# Shaping a nanobody against CcgAII

A tyrosine on a helix of CcgAII, a protein from Enterobacterales, lay where all three binding loops of our starting nanobody met. The structures and outcomes that follow were all computed, and none rested on a measured affinity.

The target sequence: MCEYHDYEIINKYRNIFSELSKTEQSRCGCVYEMYQRNLSTAIDGYLSELTQEDKRKVIQLARAEFDYISPEEITEAIRQNQEDGYCSHGLDPNCCPLGCGDI

The starting nanobody: QVQLVESGGGLVQAGGSLRLSCAASRSLSDYNVVGWYRQAPGKQRELVADIGRGGITIYADSVKGRFTIARDNAKNTAYLQMNSLKPEDTAVYYCNARRLGDGATDLWGQGTQVTVSS

Here is the predicted structure of the unmutated complex.
């Protein structure tokens, strides 16, 4: 395996994810957790096109630089938040900017 | 285990500036998001600013362009630079640290008072 290939793959996806991050930052409704989940979902679309070897490396980049969480992690977080009395966004329902505690 | 201590609050005239600091007793890099919230008397605690591990920032609309959040993981410290302060910025300011996707791990500081006189 060529070390130069790994460098190219990481730089390519860092650039792609940086552009996705800008887009999702503007769409998050001032809630960081929504930014994180939306960005992670967009990243998943790019992970599906990679070999398992390249996918592992790109996931490491995503976790280190883009706060990536997997679909399984998102599902578990929502379940745990409901169990602990937090909204699906991971916030106290009475402090959630999206109004999760208003009923 | 990890403790957050705010400093830098005080009394300031409208139009003035303050810089808040939030010092963590242990590694702040373990937390994805560090932020500042504020609570005025009779109001709910509200977001002021969040900063992610990679430097992405989210601001409340009421403070955009006036406040800047920064994070120095090497010093285990986060900062809030507050410029062009207004009387409506008067509140207790709380530092917060979170691991995303796990609301039960939220840490809060004790708060620091900011009072902006007209």

We count residues sequentially along each chain, so that tyrosine was target Tyr32. Around it sat the binder's Val33 from CDR1, Asp50, Ile56 and Ile58 from CDR2, and Leu100 from CDR3, while binder Arg98 formed a salt bridge with target Glu33. All mutations were in the binder, and each variant was built on the best design so far, which we call the template.

(1) The first variant was G52M+G103T. Gly52 in CDR2 had grazed target Tyr32 and Asp67, and Gly103 in CDR3 had grazed target Asn81, Tyr86 and Gly90. Predicted binding was reduced, and the template stayed. No reliable binding pose emerged, perhaps because one of these sites needed the small size or flexibility of glycine.

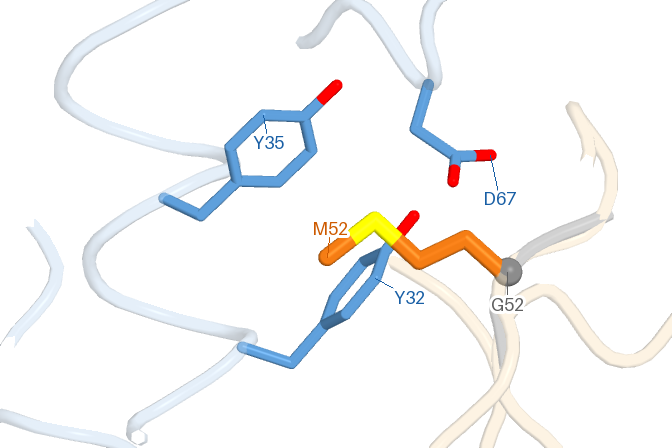
G52M is overlaid on the template's pose, with the old side chain gray, the new one orange, and target Tyr32, Tyr35 and Asp67 blue. Here and below, any dashes link polar atoms that lie close in one sampled model; some don't hold up in repeat predictions, and the text doesn't count them.

(2) G52Y+A104V changed the same CDR2 glycine along with Ala104, a CDR3 residue in faint contact with target Asp84 and Tyr86. The pair was computed to be unfavorable. The binder could not be placed with confidence. Both bulky replacements of Gly52 may have crowded target Tyr32, although neither was tested alone.

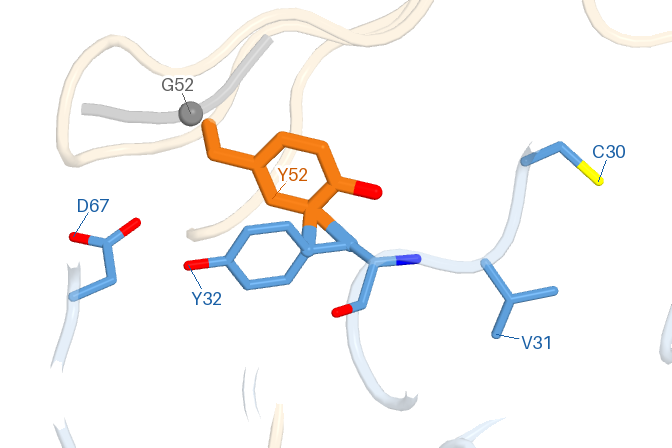
G52Y is shown with target Cys30, Val31, Tyr32 and Asp67.

(3) Next came I58M+G101L. Ile58 had rested against target Cys28, Cys30 and Tyr32, while Gly101 in CDR3 had scarcely reached target Gln36 and Ala77. Predicted affinity increased, and this became the template. Met58 spread across target Gln25, Cys28, Gly29, Cys30 and Tyr35, and Leu101 met target Ile69 and Ala77. Binder Asp50 also gained a hydrogen bond to the backbone of target Tyr32, and binder Arg98 settled against target Leu91. Burying more nonpolar surface probably helped, through either mutation or both.

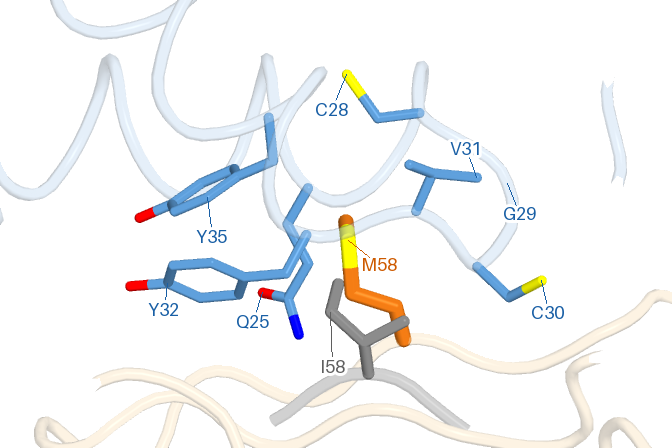
I58M is shown with target Gln25, Cys28, Gly29, Cys30, Tyr32 and Tyr35.

(4) Y59E+D106N altered two peripheral residues: Tyr59 in CDR2, which had brushed target Gly29 and Cys30, and Asp106 in CDR3, which had brushed target Gly90. Predicted binding was essentially unchanged, so the template was kept. Glu59 stayed at the edge, while Asn106 leaned on target Tyr86 and hydrogen-bonded to the backbone of target Gly90. These new contacts brought no evident net benefit.

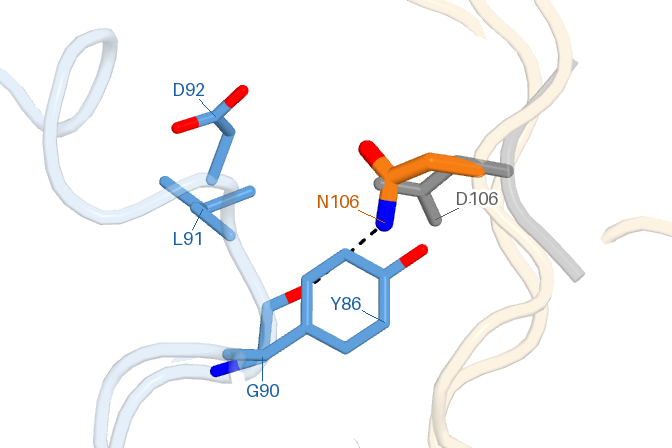
D106N appears beside target Tyr86, Gly90, Leu91 and Asp92.

(5) T57N+A104Y replaced Thr57 in CDR2, whose backbone had hydrogen-bonded to target Gln25, and Ala104, at the fringe of target Asp84 and Tyr86. Predicted affinity decreased sharply, and no dependable pose was found. Since a backbone bond does not require a particular side chain, the large ring at 104 was a plausible cause, though asparagine might also have disturbed CDR2.

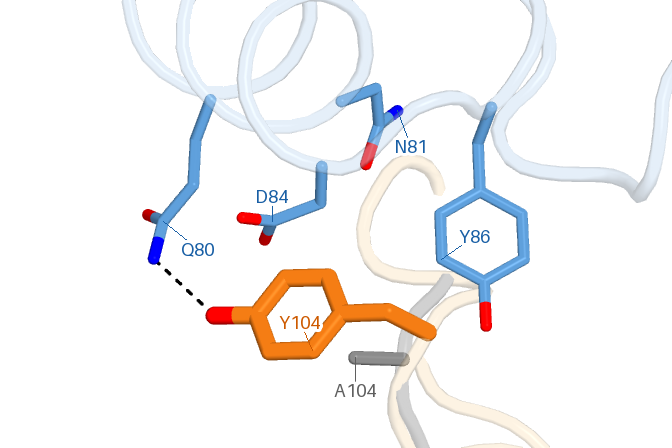
A104Y is shown with target Gln80, Asn81, Asp84 and Tyr86.

(6) In I56H+R98F, the old isoleucine had nestled against target Gln25, Tyr32 and Tyr35, and the arginine had paired with target Glu33 while touching Leu91. The variant was predicted to destabilize the complex severely. It had no convincing pose. Phenylalanine could not supply the salt bridge, and histidine brought polarity to a largely aromatic patch, so either might have been responsible.

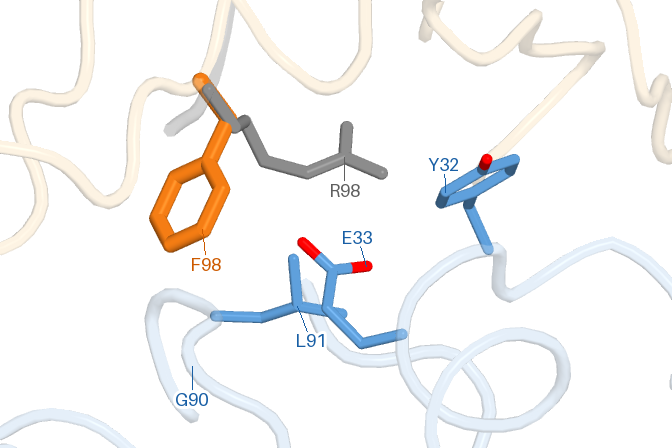
R98F is overlaid on the template's pose near target Tyr32, Glu33, Gly90 and Leu91.

(7) I56N+M58V changed both CDR2 side chains that had covered the target surface around Gln25 and Tyr35. Predicted binding was greatly reduced, with no trustworthy pose to inspect. A polar asparagine and a shorter valine probably left too little hydrophobic surface facing this patch.

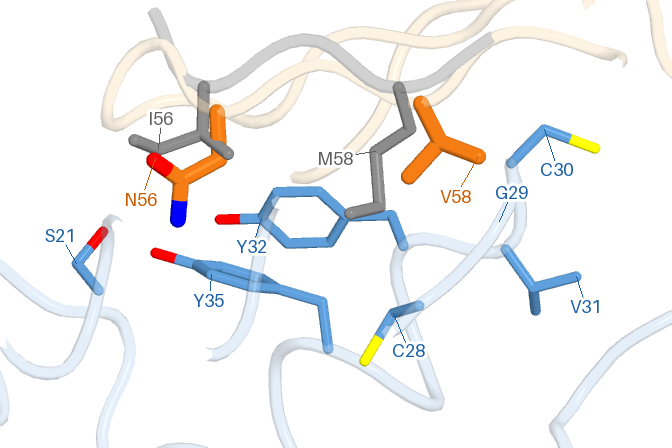
I56N+M58V is overlaid on the template's pose near target Ser21, Cys28, Cys30, Tyr32 and Tyr35.

(8) T57A+D102G revisited Thr57, with its backbone bond to target Gln25, and replaced Asp102 in CDR3, which had sat near the like charge of target Asp84. The pair was predicted to boost binding and was carried forward. Ala57 only skimmed target Gln25, but the Gly102 backbone hydrogen-bonded to target Gln80. Binder Asn32 gained a hydrogen bond to target Gln36, and binder Leu100 traded target Tyr32, Glu33 and Gln36 for Ile69. Relief of charge repulsion was a likely contributor, although the two mutations were not separated.

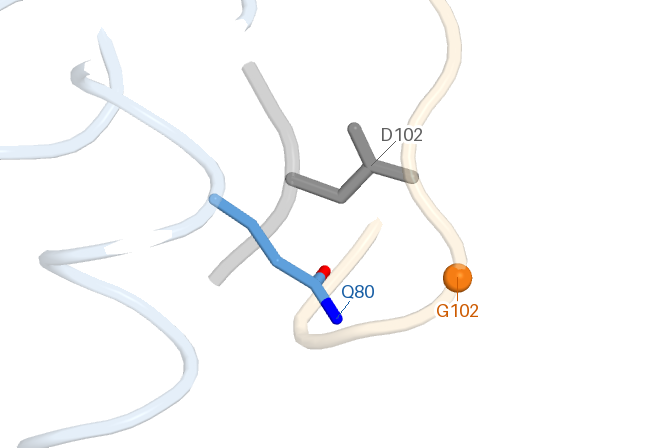
D102G is shown near target Gln80, with the previous binder overlaid on the new pose.

(9) G102H+T105W altered that new glycine, bonded to target Gln80, and Thr105 in CDR3, which had lain against target Tyr86. Predicted affinity decreased. His102 lost the hydrogen bond, and Trp105, for all its size, hardly reached the tyrosine. The larger side chains seemed to keep this stretch of loop from sitting closely.

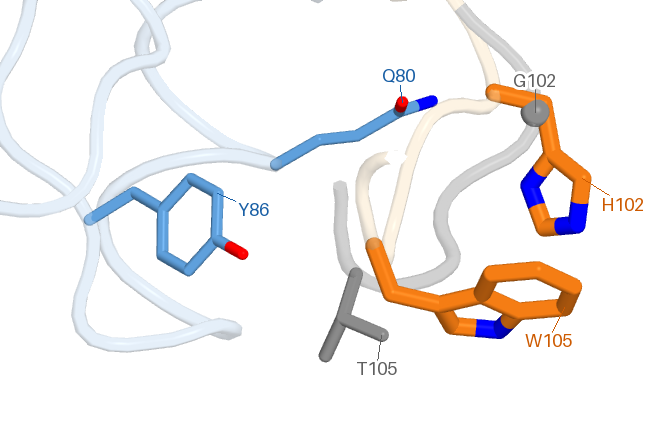
G102H+T105W is shown with target Gln80 and Tyr86.

(10) G54A+M58L lay entirely within CDR2. Gly54 had just reached target Asp67, and Met58 by now contacted target Gln25, Cys30, Tyr32 and Tyr35. Predicted binding improved, giving a new template. Leu58 kept the same partners, while Ala54 rested on target Glu65 and made a backbone hydrogen bond to target Asp67. Those additions offered an explanation, but the less flexible leucine may also have helped.

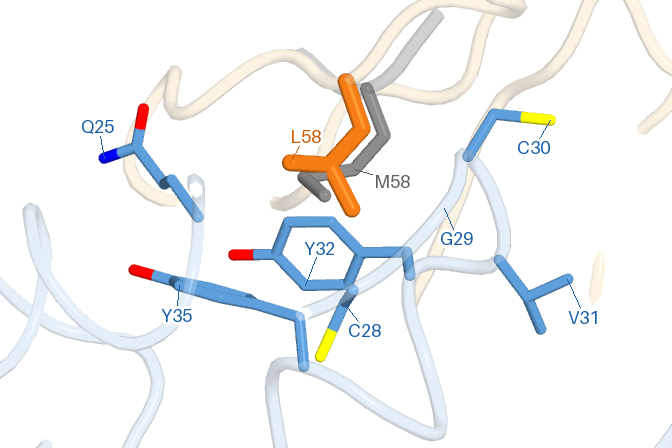
M58L is shown among target Gln25, Cys28, Cys30, Tyr32 and Tyr35.

(11) L58P+R98W replaced the leucine facing target Gln25, Cys30, Tyr32 and Tyr35, and the arginine paired with target Glu33. This was computed to be highly unfavorable, and the binder found no reliable placement. Proline may have distorted the CDR2 backbone, while tryptophan offered no charge to the glutamate.

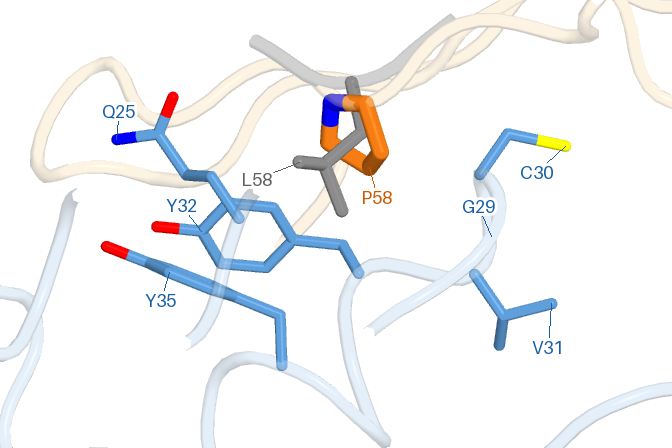
L58P is overlaid on the template's pose near target Gln25, Cys30, Tyr32 and Tyr35.

(12) L58Q+R98I changed the same two residues, which had met the target's tyrosine patch and Glu33 respectively. Predicted affinity decreased steeply, and the pose was again uncertain. Glutamine would strain a backbone less than proline, so lost hydrophobic packing, the missing salt bridge, or both seemed sufficient.

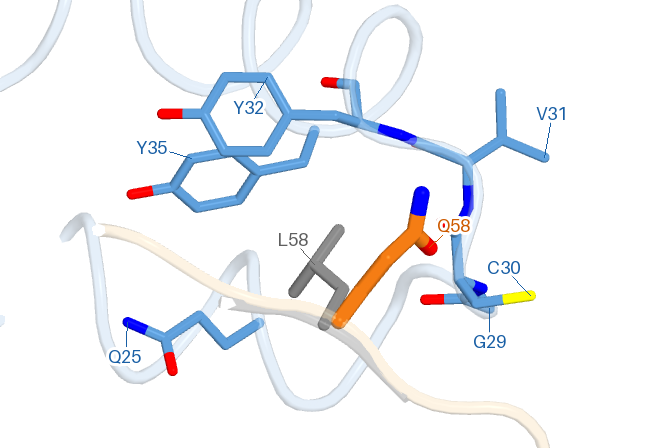
L58Q is overlaid on the template's pose beside target Gln25, Cys30, Tyr32 and Tyr35.

(13) In R98G+G102E, the arginine had engaged target Glu33 and Leu91, and the glycine had bonded to target Gln80. The variant was predicted to diminish binding greatly. No credible pose remained. Besides removing the salt bridge, it returned a negative charge to position 102, which may have revived the repulsion with target Asp84.

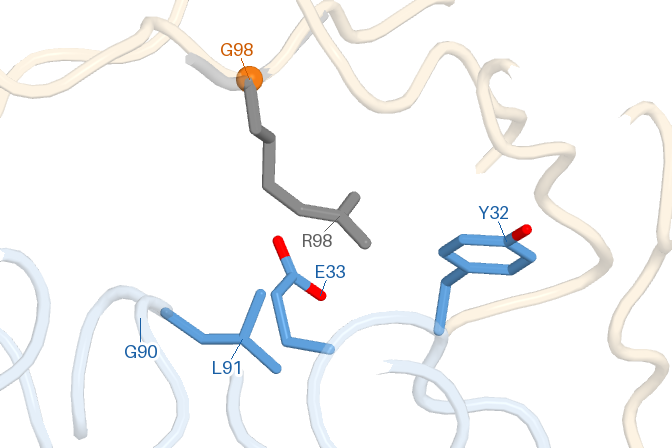
R98G is overlaid on the template's pose near target Tyr32, Glu33, Gly90 and Leu91.

(14) A54Y+I56V enlarged the alanine beside target Glu65 and Asp67 and shortened the isoleucine on target Gln25, Tyr32 and Tyr35. Predicted binding was reduced. Val56 kept those partners, and Tyr54 even added a hydrogen bond to the backbone of target Ala64. But the pose shifted, breaking the hydrogen bonds from binder Asn32 to target Gln36 and from the backbone of binder Arg53 to target Asp67. The local gain apparently came at the expense of the wider fit.

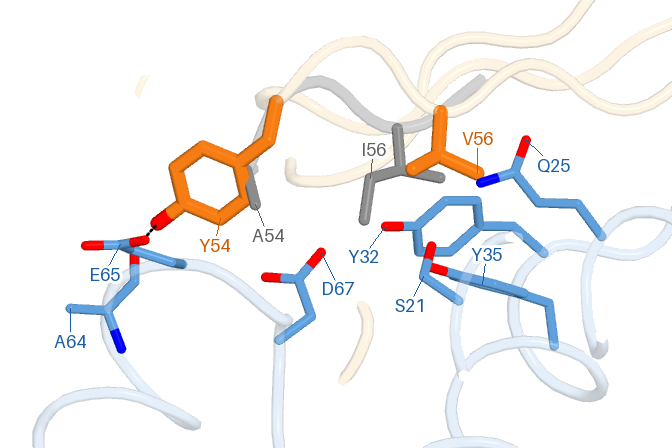
A54Y+I56V is shown with target Gln25, Tyr32, Tyr35, Ala64, Glu65 and Asp67.

(15) A54G+G103P removed the methyl group beside target Glu65 and replaced a glycine that had lightly touched target Gln80. The pair was predicted to destabilize the complex strongly. Neither new residue held a steady contact, the pose moved, and binder Asn32 and Arg53 again lost their hydrogen bonds. Earlier templates had tolerated Gly54, so a rigid proline in CDR3 plausibly added to the cost of that reversal.

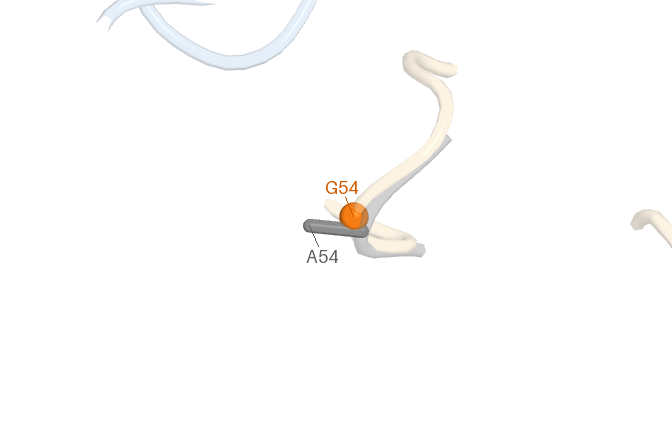
A54G is shown with the previous binder overlaid on the new pose and no target residue near enough to draw.

(16) L100F+G102Y put aromatic rings into CDR3, where Leu100 had touched target Ile69 and Gly102 had bonded to target Gln80. The result was a decrease in predicted affinity. Phe100 reached target Arg37, Ile69, Ala77, His89 and Gly90, and Tyr102 hydrogen-bonded to target Glu73. However, the bond from position 102 to target Gln80 disappeared, and binder Leu101 left target Glu76 and Ala77. The rearranged loop presumably fitted less well despite its new contacts.

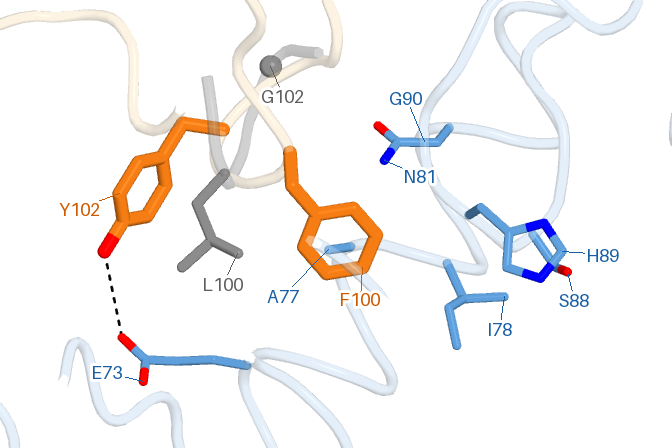
L100F+G102Y is shown with target Glu73, Ala77, Asn81, His89 and Gly90.

(17) In D50I+L101I, the aspartate had touched target Tyr32 and hydrogen-bonded to its backbone, close to the like charge of target Glu33. The leucine had rested on target Glu76 and Ala77. The combination was computed to be unfavorable. Ile101 kept those partners and added target Glu73, while Ile50 still touched the tyrosine but could not bond to it. That bond may have been worth more than any relief from repulsion.

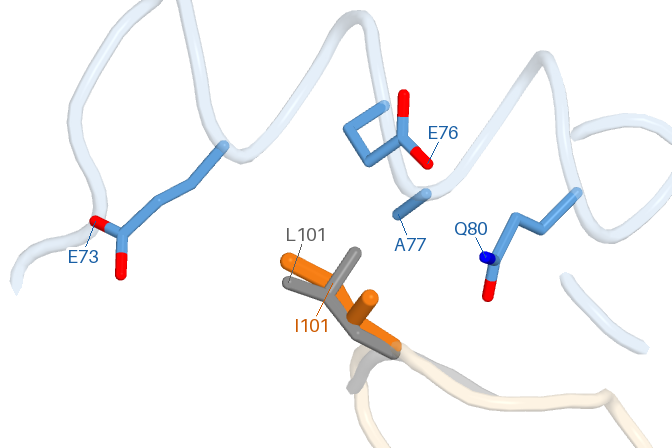
L101I appears beside target Glu73, Glu76, Ala77 and Gln80.

(18) Y59H+A104L replaced Tyr59, at the edge of target Cys30, and Ala104, which now sat against target Asp84 with a backbone hydrogen bond to target Tyr86. These mutations were predicted to diminish binding. His59 remained peripheral, Leu104 held no stable contact, and binder Gly102 lost its bond to target Gln80. Position 104 probably had little room, consistent with the valine and tyrosine variants there.

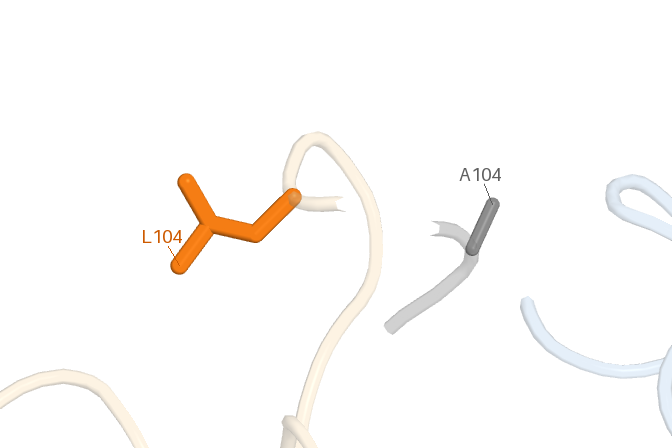
A104L is shown with the previous binder overlaid on the new pose and no target residue within drawing range.

The best design was therefore variant 10, which carried G54A+T57A+I58L+G101L+D102G. Its predicted binding was greatly improved over the start, and its interface was modelled with confidence.

Its sequence: QVQLVESGGGLVQAGGSLRLSCAASRSLSDYNVVGWYRQAPGKQRELVADIGRAGIALYADSVKGRFTIARDNAKNTAYLQMNSLKPEDTAVYYCNARRLLGGATDLWGQGTQVTVSS

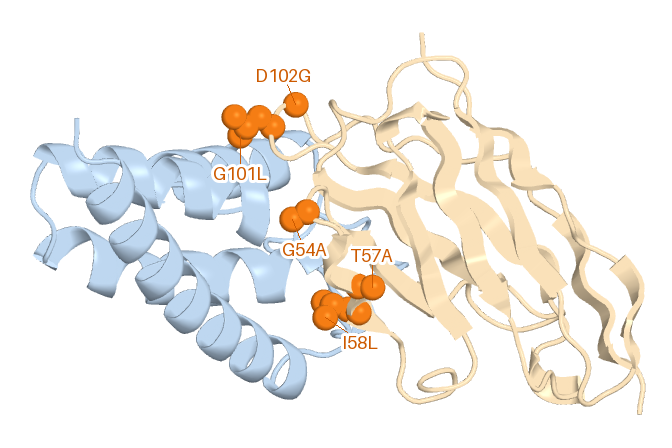
The final complex is shown with the target pale blue, the binder pale orange, and side chains that differ from the start as orange spheres.

So what did this target want from a binder? Because mutations came in pairs, the lessons for single positions remained inferences. The predictions favored aliphatic side chains, Ile56 and Leu58, over the target's Tyr32 and Tyr35. They also favored two polar anchors: binder Asp50 on the backbone of target Tyr32, and binder Arg98 on target Glu33. Every variant lacking that arginine had far weaker predicted binding. In CDR3, Leu100 and Leu101 supplied nonpolar contact with target Ile69, Glu76 and Ala77.

Elsewhere the predictions favored small residues, with binder Ala54, Gly102 and Ala104 bringing their backbones close enough to bond to target Asp67, Gln80 and Tyr86 respectively. They disfavored bulk at those positions, replacement of binder Gly52 or Gly103, polar side chains at 56 and 58, and a negative charge at 102, near target Asp84.